A phenylalanine on a helix near the start of the target chain is the landmark of this site on a bacterial phosphoesterase. Beyond it lie a leucine-rich patch and the edge of a β-sheet, fringed by charged side chains. All structures and binding effects described here come from computational prediction, not experiment.

Target sequence: MAIASLPDTFAVRAWRRDGGRDALPPRRSSAVRIGIVSDIHADADALARVFDEMPAVDEILCAGDAVSEYEFCSETVALLAERGVHCIQGNHEAVLFGGGNPNFLDKCRREHSAESLAFLADAPATREFDFAGVRVLLTHTGLGEDEYIRPGSPRLRAFATLPYDMVCFGHTHVPFVHQAGNVTVINPGSCSQPRPPERTGTYATFDTETRQGVIHRLGER

Starting minibinder, 67 residues: SVIELPSPESRALLKEILALLAKIVRKEEASAAAGGDSSLGPSEADIARFEEARARILEMTEEKRRQ

The binder pairs a short strand with the target's backbone from Glu128 to Ala132. Its first helix lays Leu14, Leu18 and Leu21 across the nonpolar patch, while its second supplies salt bridges through Glu51, Arg54 and Arg65. Both helices meet the target's landmark, Phe10.

## Design 1: R11Q

The binder is changed by R11Q, with no net effect on predicted binding. Arg11, on the first helix, only grazes target Pro124 and Thr126. Glutamine gains a hydrogen bond to Thr126, while binder Glu28 loses its salt bridge to target Arg13. The starting sequence remains the current lead.

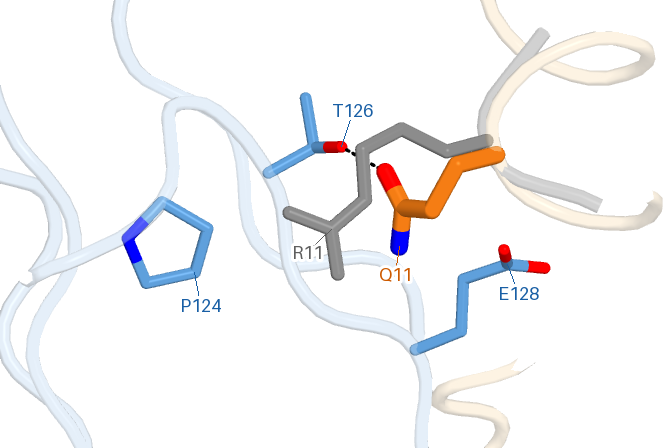
R11Q beside target Pro124, Thr126 and Glu128, with the old side chain gray, the new one orange and target residues blue. Each close-up shows one of several predicted models, with close polar atoms joined by dashes; a bond that most other predictions lack is treated as absent in the text.

## Design 2: E4Q, E28D, F50I

In terms of predicted binding, combining E4Q, E28D and F50I is a large step backward. In the current lead, Glu4 pairs with target Arg127, Glu28 with target Arg13, and Phe50 rests against target Phe10 and Thr161. Removing a charge and shrinking two side chains could weaken these contacts, but the variant cannot be placed reliably, and no single swap can be blamed. All are dropped.

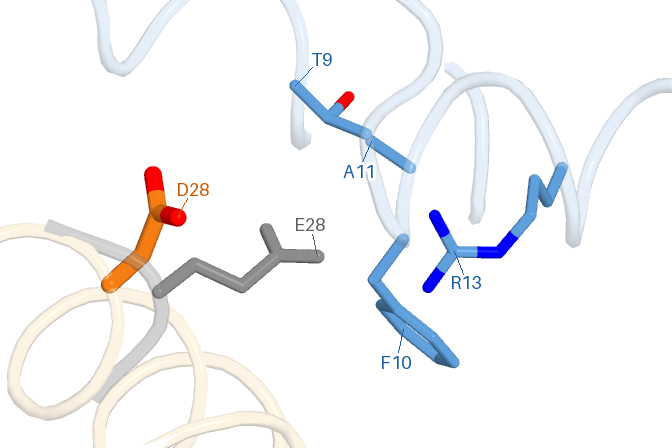
E28D, overlaid on the earlier pose, near target Thr9, Phe10 and Arg13.

## Design 3: L14V

Introduce L14V and what you get is an improvement in predicted binding. On the first helix, valine keeps leucine's contacts with target Thr126, Glu128 and Leu137 but gives up Tyr164. Binder Ile17 now reaches target Leu162 and Pro163, and binder Arg11 meets target Pro124, although the Glu28 salt bridge disappears. The smaller side chain may let the helix settle closer. This becomes the current lead.

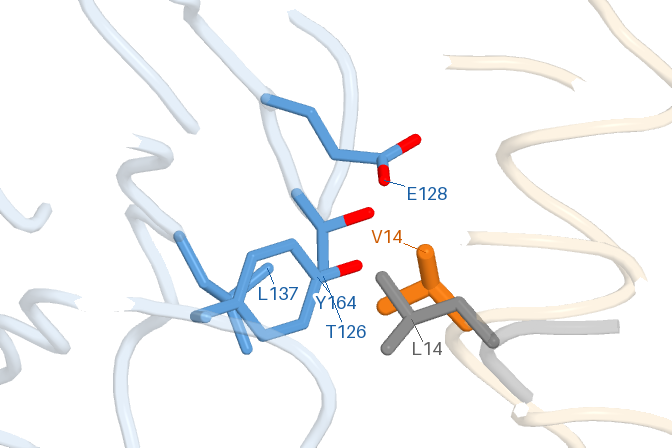
L14V among target Thr126, Glu128, Leu137 and Tyr164.

## Design 4: R11Q with Val14

Predicted affinity for R11Q in this new background is unaltered. The binder trades arginine's packing against target Pro124 for a hydrogen bond to the Thr126 backbone, apparently an even exchange. Arg11 stays.

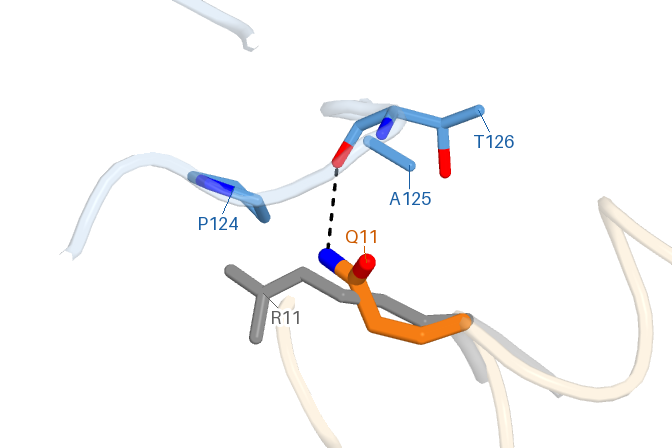
R11Q near target Pro124, Ala125 and Thr126.

## Design 5: A48Q

The binder takes the swap A48Q, and no net change in modelled binding follows. Neither side chain at this second-helix position makes lasting contact with the target, so the amide presumably has nothing to add. Ala48 stays.

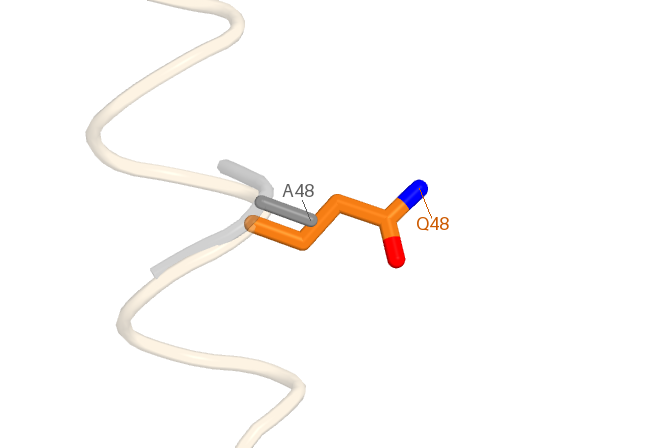
A48Q, with no target residue close enough to be drawn.

## Design 6: I3Q

For predicted binding, I3Q is neither a gain nor a loss. Both residues hydrogen-bond from the binder's strand to target Asp130, backbone to backbone, which probably explains the indifference to the side chain. The swap is not kept.

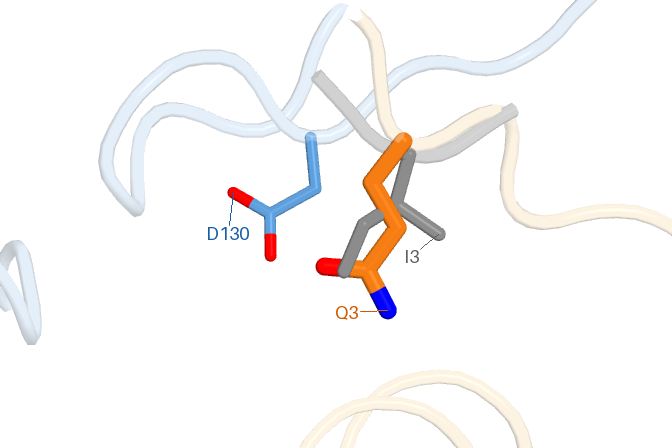
I3Q opposite target Asp130.

## Design 7: S1Q

Introduce S1Q and you get no shift in computed binding. The binder's first residue loses its backbone hydrogen bond to target Ala132 and merely brushes that stretch. A bond at a chain end, where fraying is common, may be worth little. Ser1 stays.

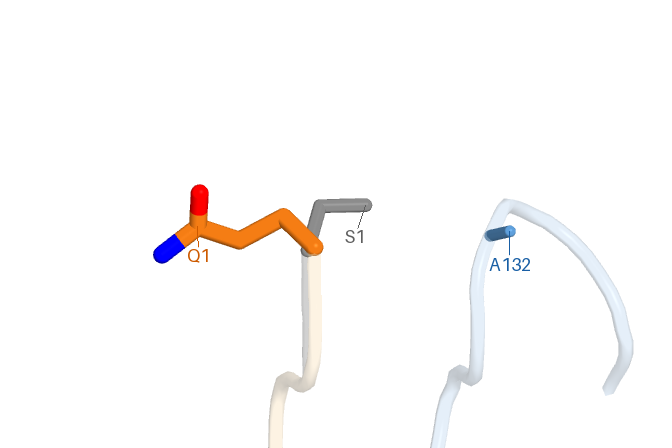
S1Q beside target Ala132.

## Design 8: K15N, R54D, T61S

With K15N, R54D and T61S, predicted affinity is compromised. On the second helix, Arg54 forms a salt bridge with target Asp18 and a hydrogen bond to the Thr161 backbone. Aspartate loses both, keeping only the contact with target Pro163. Ser61 largely gives up threonine's packing against target Arg135, position 15 remains marginal, and binder Leu18 leaves target Leu143. The charge reversal is a plausible cause, though it is not tested alone. The set is dropped.

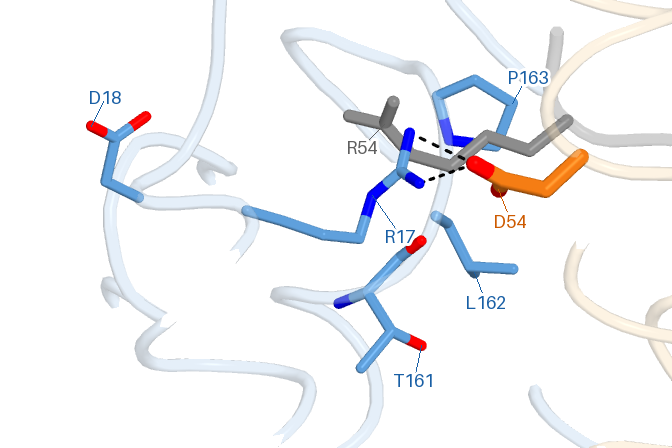
R54D near target Asp18, Thr161 and Pro163.

## Design 9: E62A

Changing the binder by E62A has no net effect on predicted binding. Glu62, late in the second helix, pairs with target Arg27, whereas alanine makes no steady contact. Peripheral salt bridges compete with water, which may be why this one seems dispensable. The current lead stands.

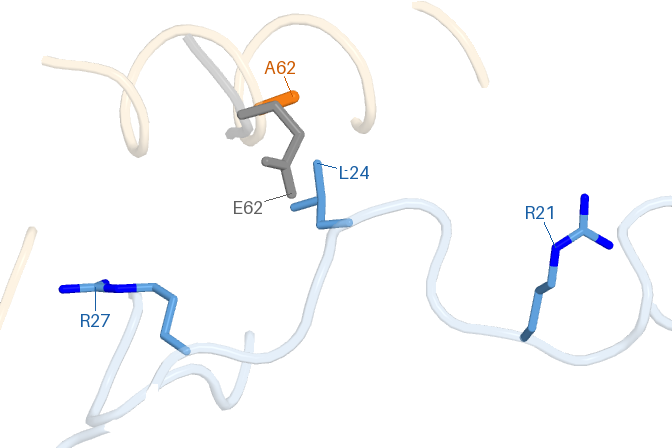
E62A near target Arg21, Leu24 and Arg27.

## Design 10: R11M

In terms of modelled binding, R11M is level with the current lead. Methionine only skims target Pro124, where arginine packs, and binder Leu18 loses touch with target Leu143. A positive charge seems unnecessary at position 11, but the swap brings no benefit and is left behind.

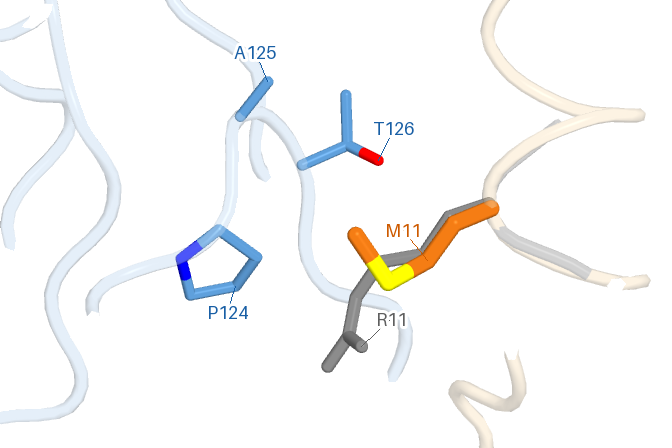
R11M beside target Pro124, Ala125 and Thr126.

## Design 11: R11H, L18E, E29V

Introduce R11H, L18E and E29V, and the result is a decline in predicted binding. Binder Leu18 nestles among target Leu137, Leu143 and Leu162; glutamate replaces that packing with a hydrogen bond to Thr139. Val29 touches target Ile3 but forfeits glutamate's salt bridge to Arg155. His11 shifts from target Pro124 to Ala125 and hydrogen-bonds to Thr126. Placing a charge among leucines is probably costly, although the lost salt bridge may contribute too. None is kept.

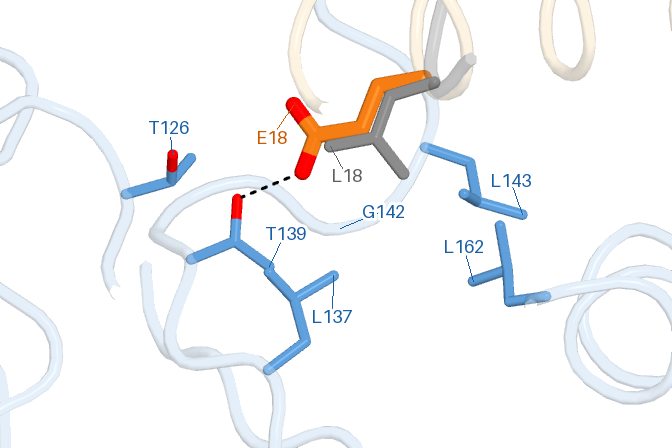
L18E among target Leu137, Thr139, Leu143 and Leu162.

## Design 12: K15R

Expected affinity for K15R is unaltered. Lys15, on the first helix, scarcely reaches target Glu145, and arginine keeps the charge without finding a steady partner. The current lead stands.

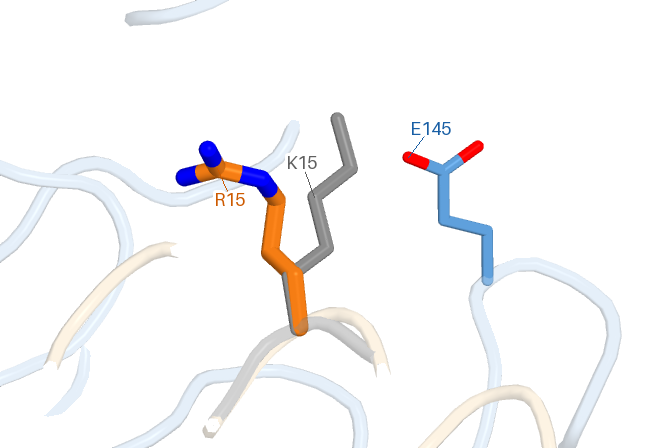
K15R near target Glu145.

## Design 13: I24Y, R26Q, E28K

The binder's first helix is changed by I24Y, R26Q and E28K, with no net effect on predicted binding. Ile24 and Glu28 both contact target Phe10 in the current lead. Tyr24 instead lies against target Ile3 and Leu6, hydrogen-bonding to the Ile3 backbone, and Lys28 pairs with target Asp8. Position 26 stays peripheral. Binder Leu21, Ile47 and Phe50 also lose Phe10, so the new grip on the target's N-terminal segment seems to compensate for the old one. The swaps are not adopted.

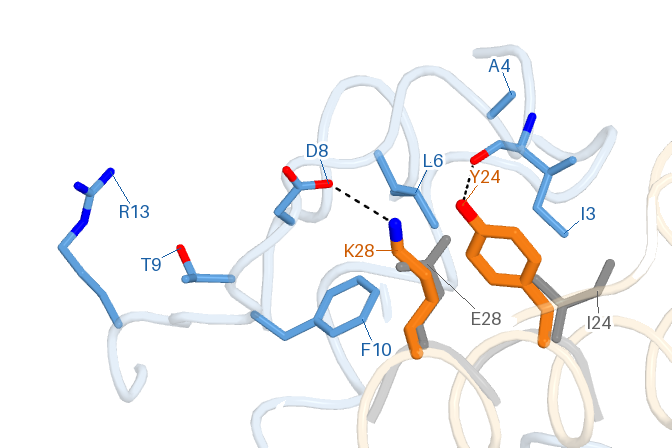
E28K and I24Y near target Ile3, Leu6, Asp8 and Phe10.

## Design 14: P6S, K15P, E28M

In terms of predicted binding, combining P6S, K15P and E28M is an improvement over the current lead. In the loop after the binder's strand, Pro6 has no steady partner, whereas serine hydrogen-bonds to the backbone of target Glu128. Neighbouring binder Leu5 adds packing against target Phe129 and Asp130.

Pro15, like the lysine it replaces, hardly meets the target. Met28 abandons glutamate's contacts with target Thr9 and Phe10, and binder Ile17 loses target Leu162. A closer fit along the sheet edge may outweigh these losses, but no swap is isolated. All three enter the current lead.

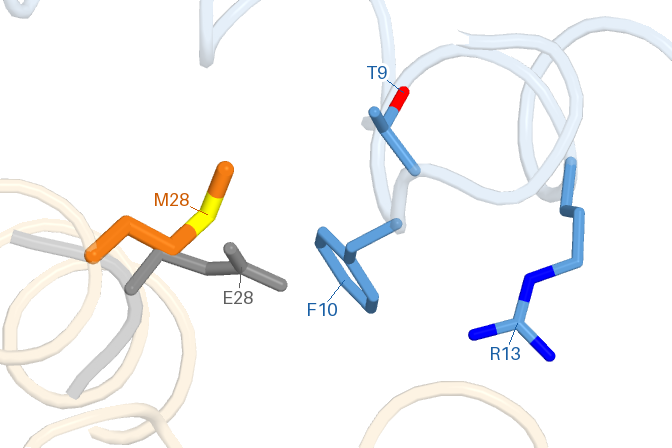
E28M near target Thr9, Phe10 and Arg13.

## Design 15: I3Q, L58E, E62A

Introduce I3Q, L58E and E62A and there is no shift in predicted binding. Gln3 preserves the backbone bond to target Asp130, and Ala62 sheds only a faint contact with target Arg21. Glu58 rests on target Pro163 as leucine does, perhaps through its methylene groups. The current lead stands.

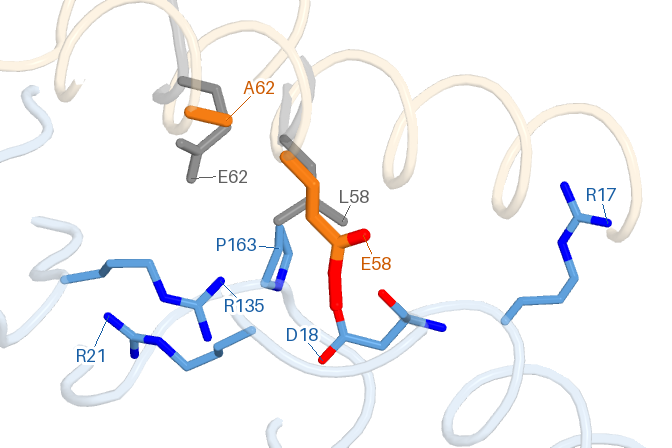
L58E and E62A near target Arg21, Arg135 and Pro163.

## Design 16: S1M, I57F, R65F

With S1M, I57F and R65F, predicted affinity is severely compromised. Binder Arg65, though close to target Arg21 and Arg135, forms a salt bridge with Asp130 and a hydrogen bond to the Gly133 backbone. Phenylalanine makes neither, leaning on target Arg27 and Asp130 instead. Phe57 adds target Tyr164 to its Pro163 contact, and Met1 keeps the backbone bond to target Ala132.

Elsewhere, binder Val14 and Thr61 lose target Leu137 and Arg135, respectively. Lost polar anchoring and added bulk may together unseat the helices, though their shares cannot be separated. The set is dropped.

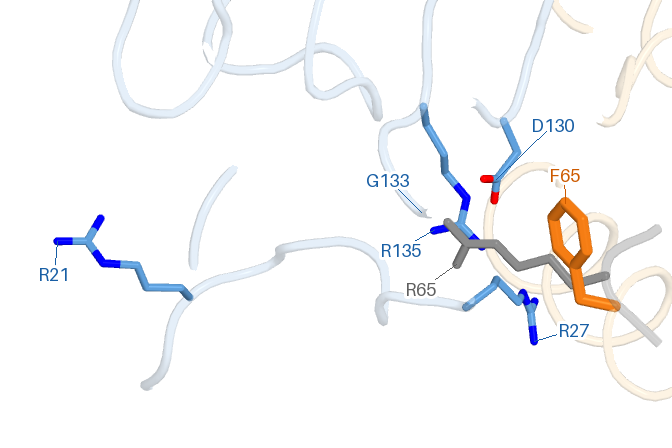
R65F among target Arg27, Asp130, Gly133 and Arg135.

## Design 17: I57V

The binder is changed by I57V, and no net effect on modelled binding follows. Valine still reaches target Pro163 from the second helix, suggesting that isoleucine's extra carbon adds little. Ile57 stays.

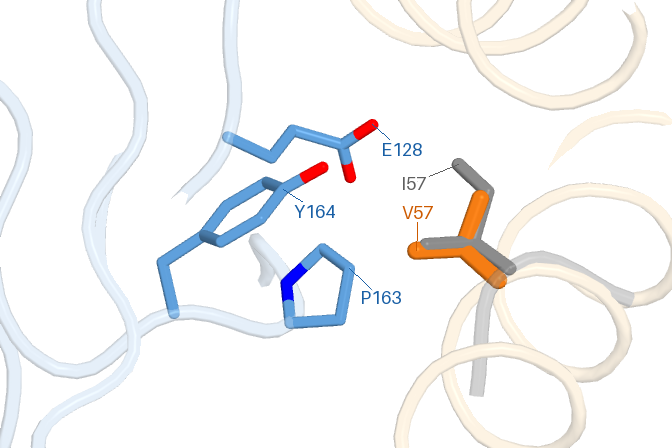
I57V near target Glu128, Pro163 and Tyr164.

## What the target wants

Design 14 is the best overall. It carries P6S, L14V, K15P and E28M, and is predicted to bind far better than the starting binder.

Final sequence: SVIELSSPESRALVPEILALLAKIVRKMEASAAAGGDSSLGPSEADIARFEEARARILEMTEEKRRQ

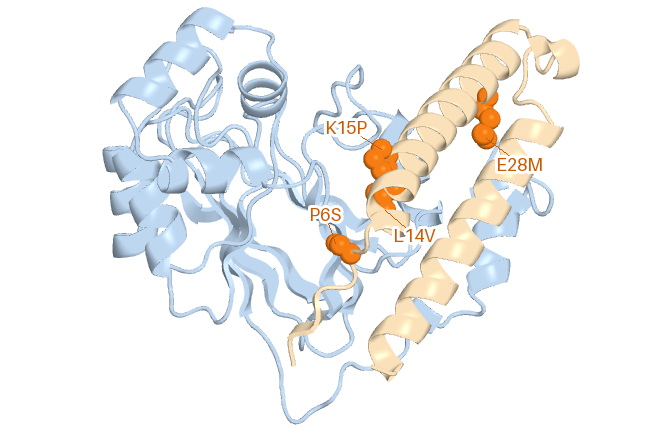
The final complex, with the target pale blue, the binder pale orange and side chains that differ from the start as orange spheres.

The predictions favor a binder strand paired closely with target Glu128 through Asp130. Backbone bonding seems to matter more than the side chain at position 3, and serine at 6 extends the contact, although its benefit is seen only alongside other swaps. On the first helix, they favor a compact valine at 14 and retain nonpolar side chains at 18 and 21 against the target's leucines. Binder Ile24, Ile47 and Phe50 cover target Phe10, though another grip on that segment scores as a comparable fit.

Around this core, the favored designs keep complementary charges: binder Glu29, Arg54 and Arg65 against target Arg155, Asp18 and Asp130, respectively. Binder positions 11, 48 and 62 tolerate the single swaps tried. The warnings all come from combined swaps, but they argue against an acid at 18 or 54, aromatic bulk at 57 and 65, and disturbing positions 4, 28 and 50 together.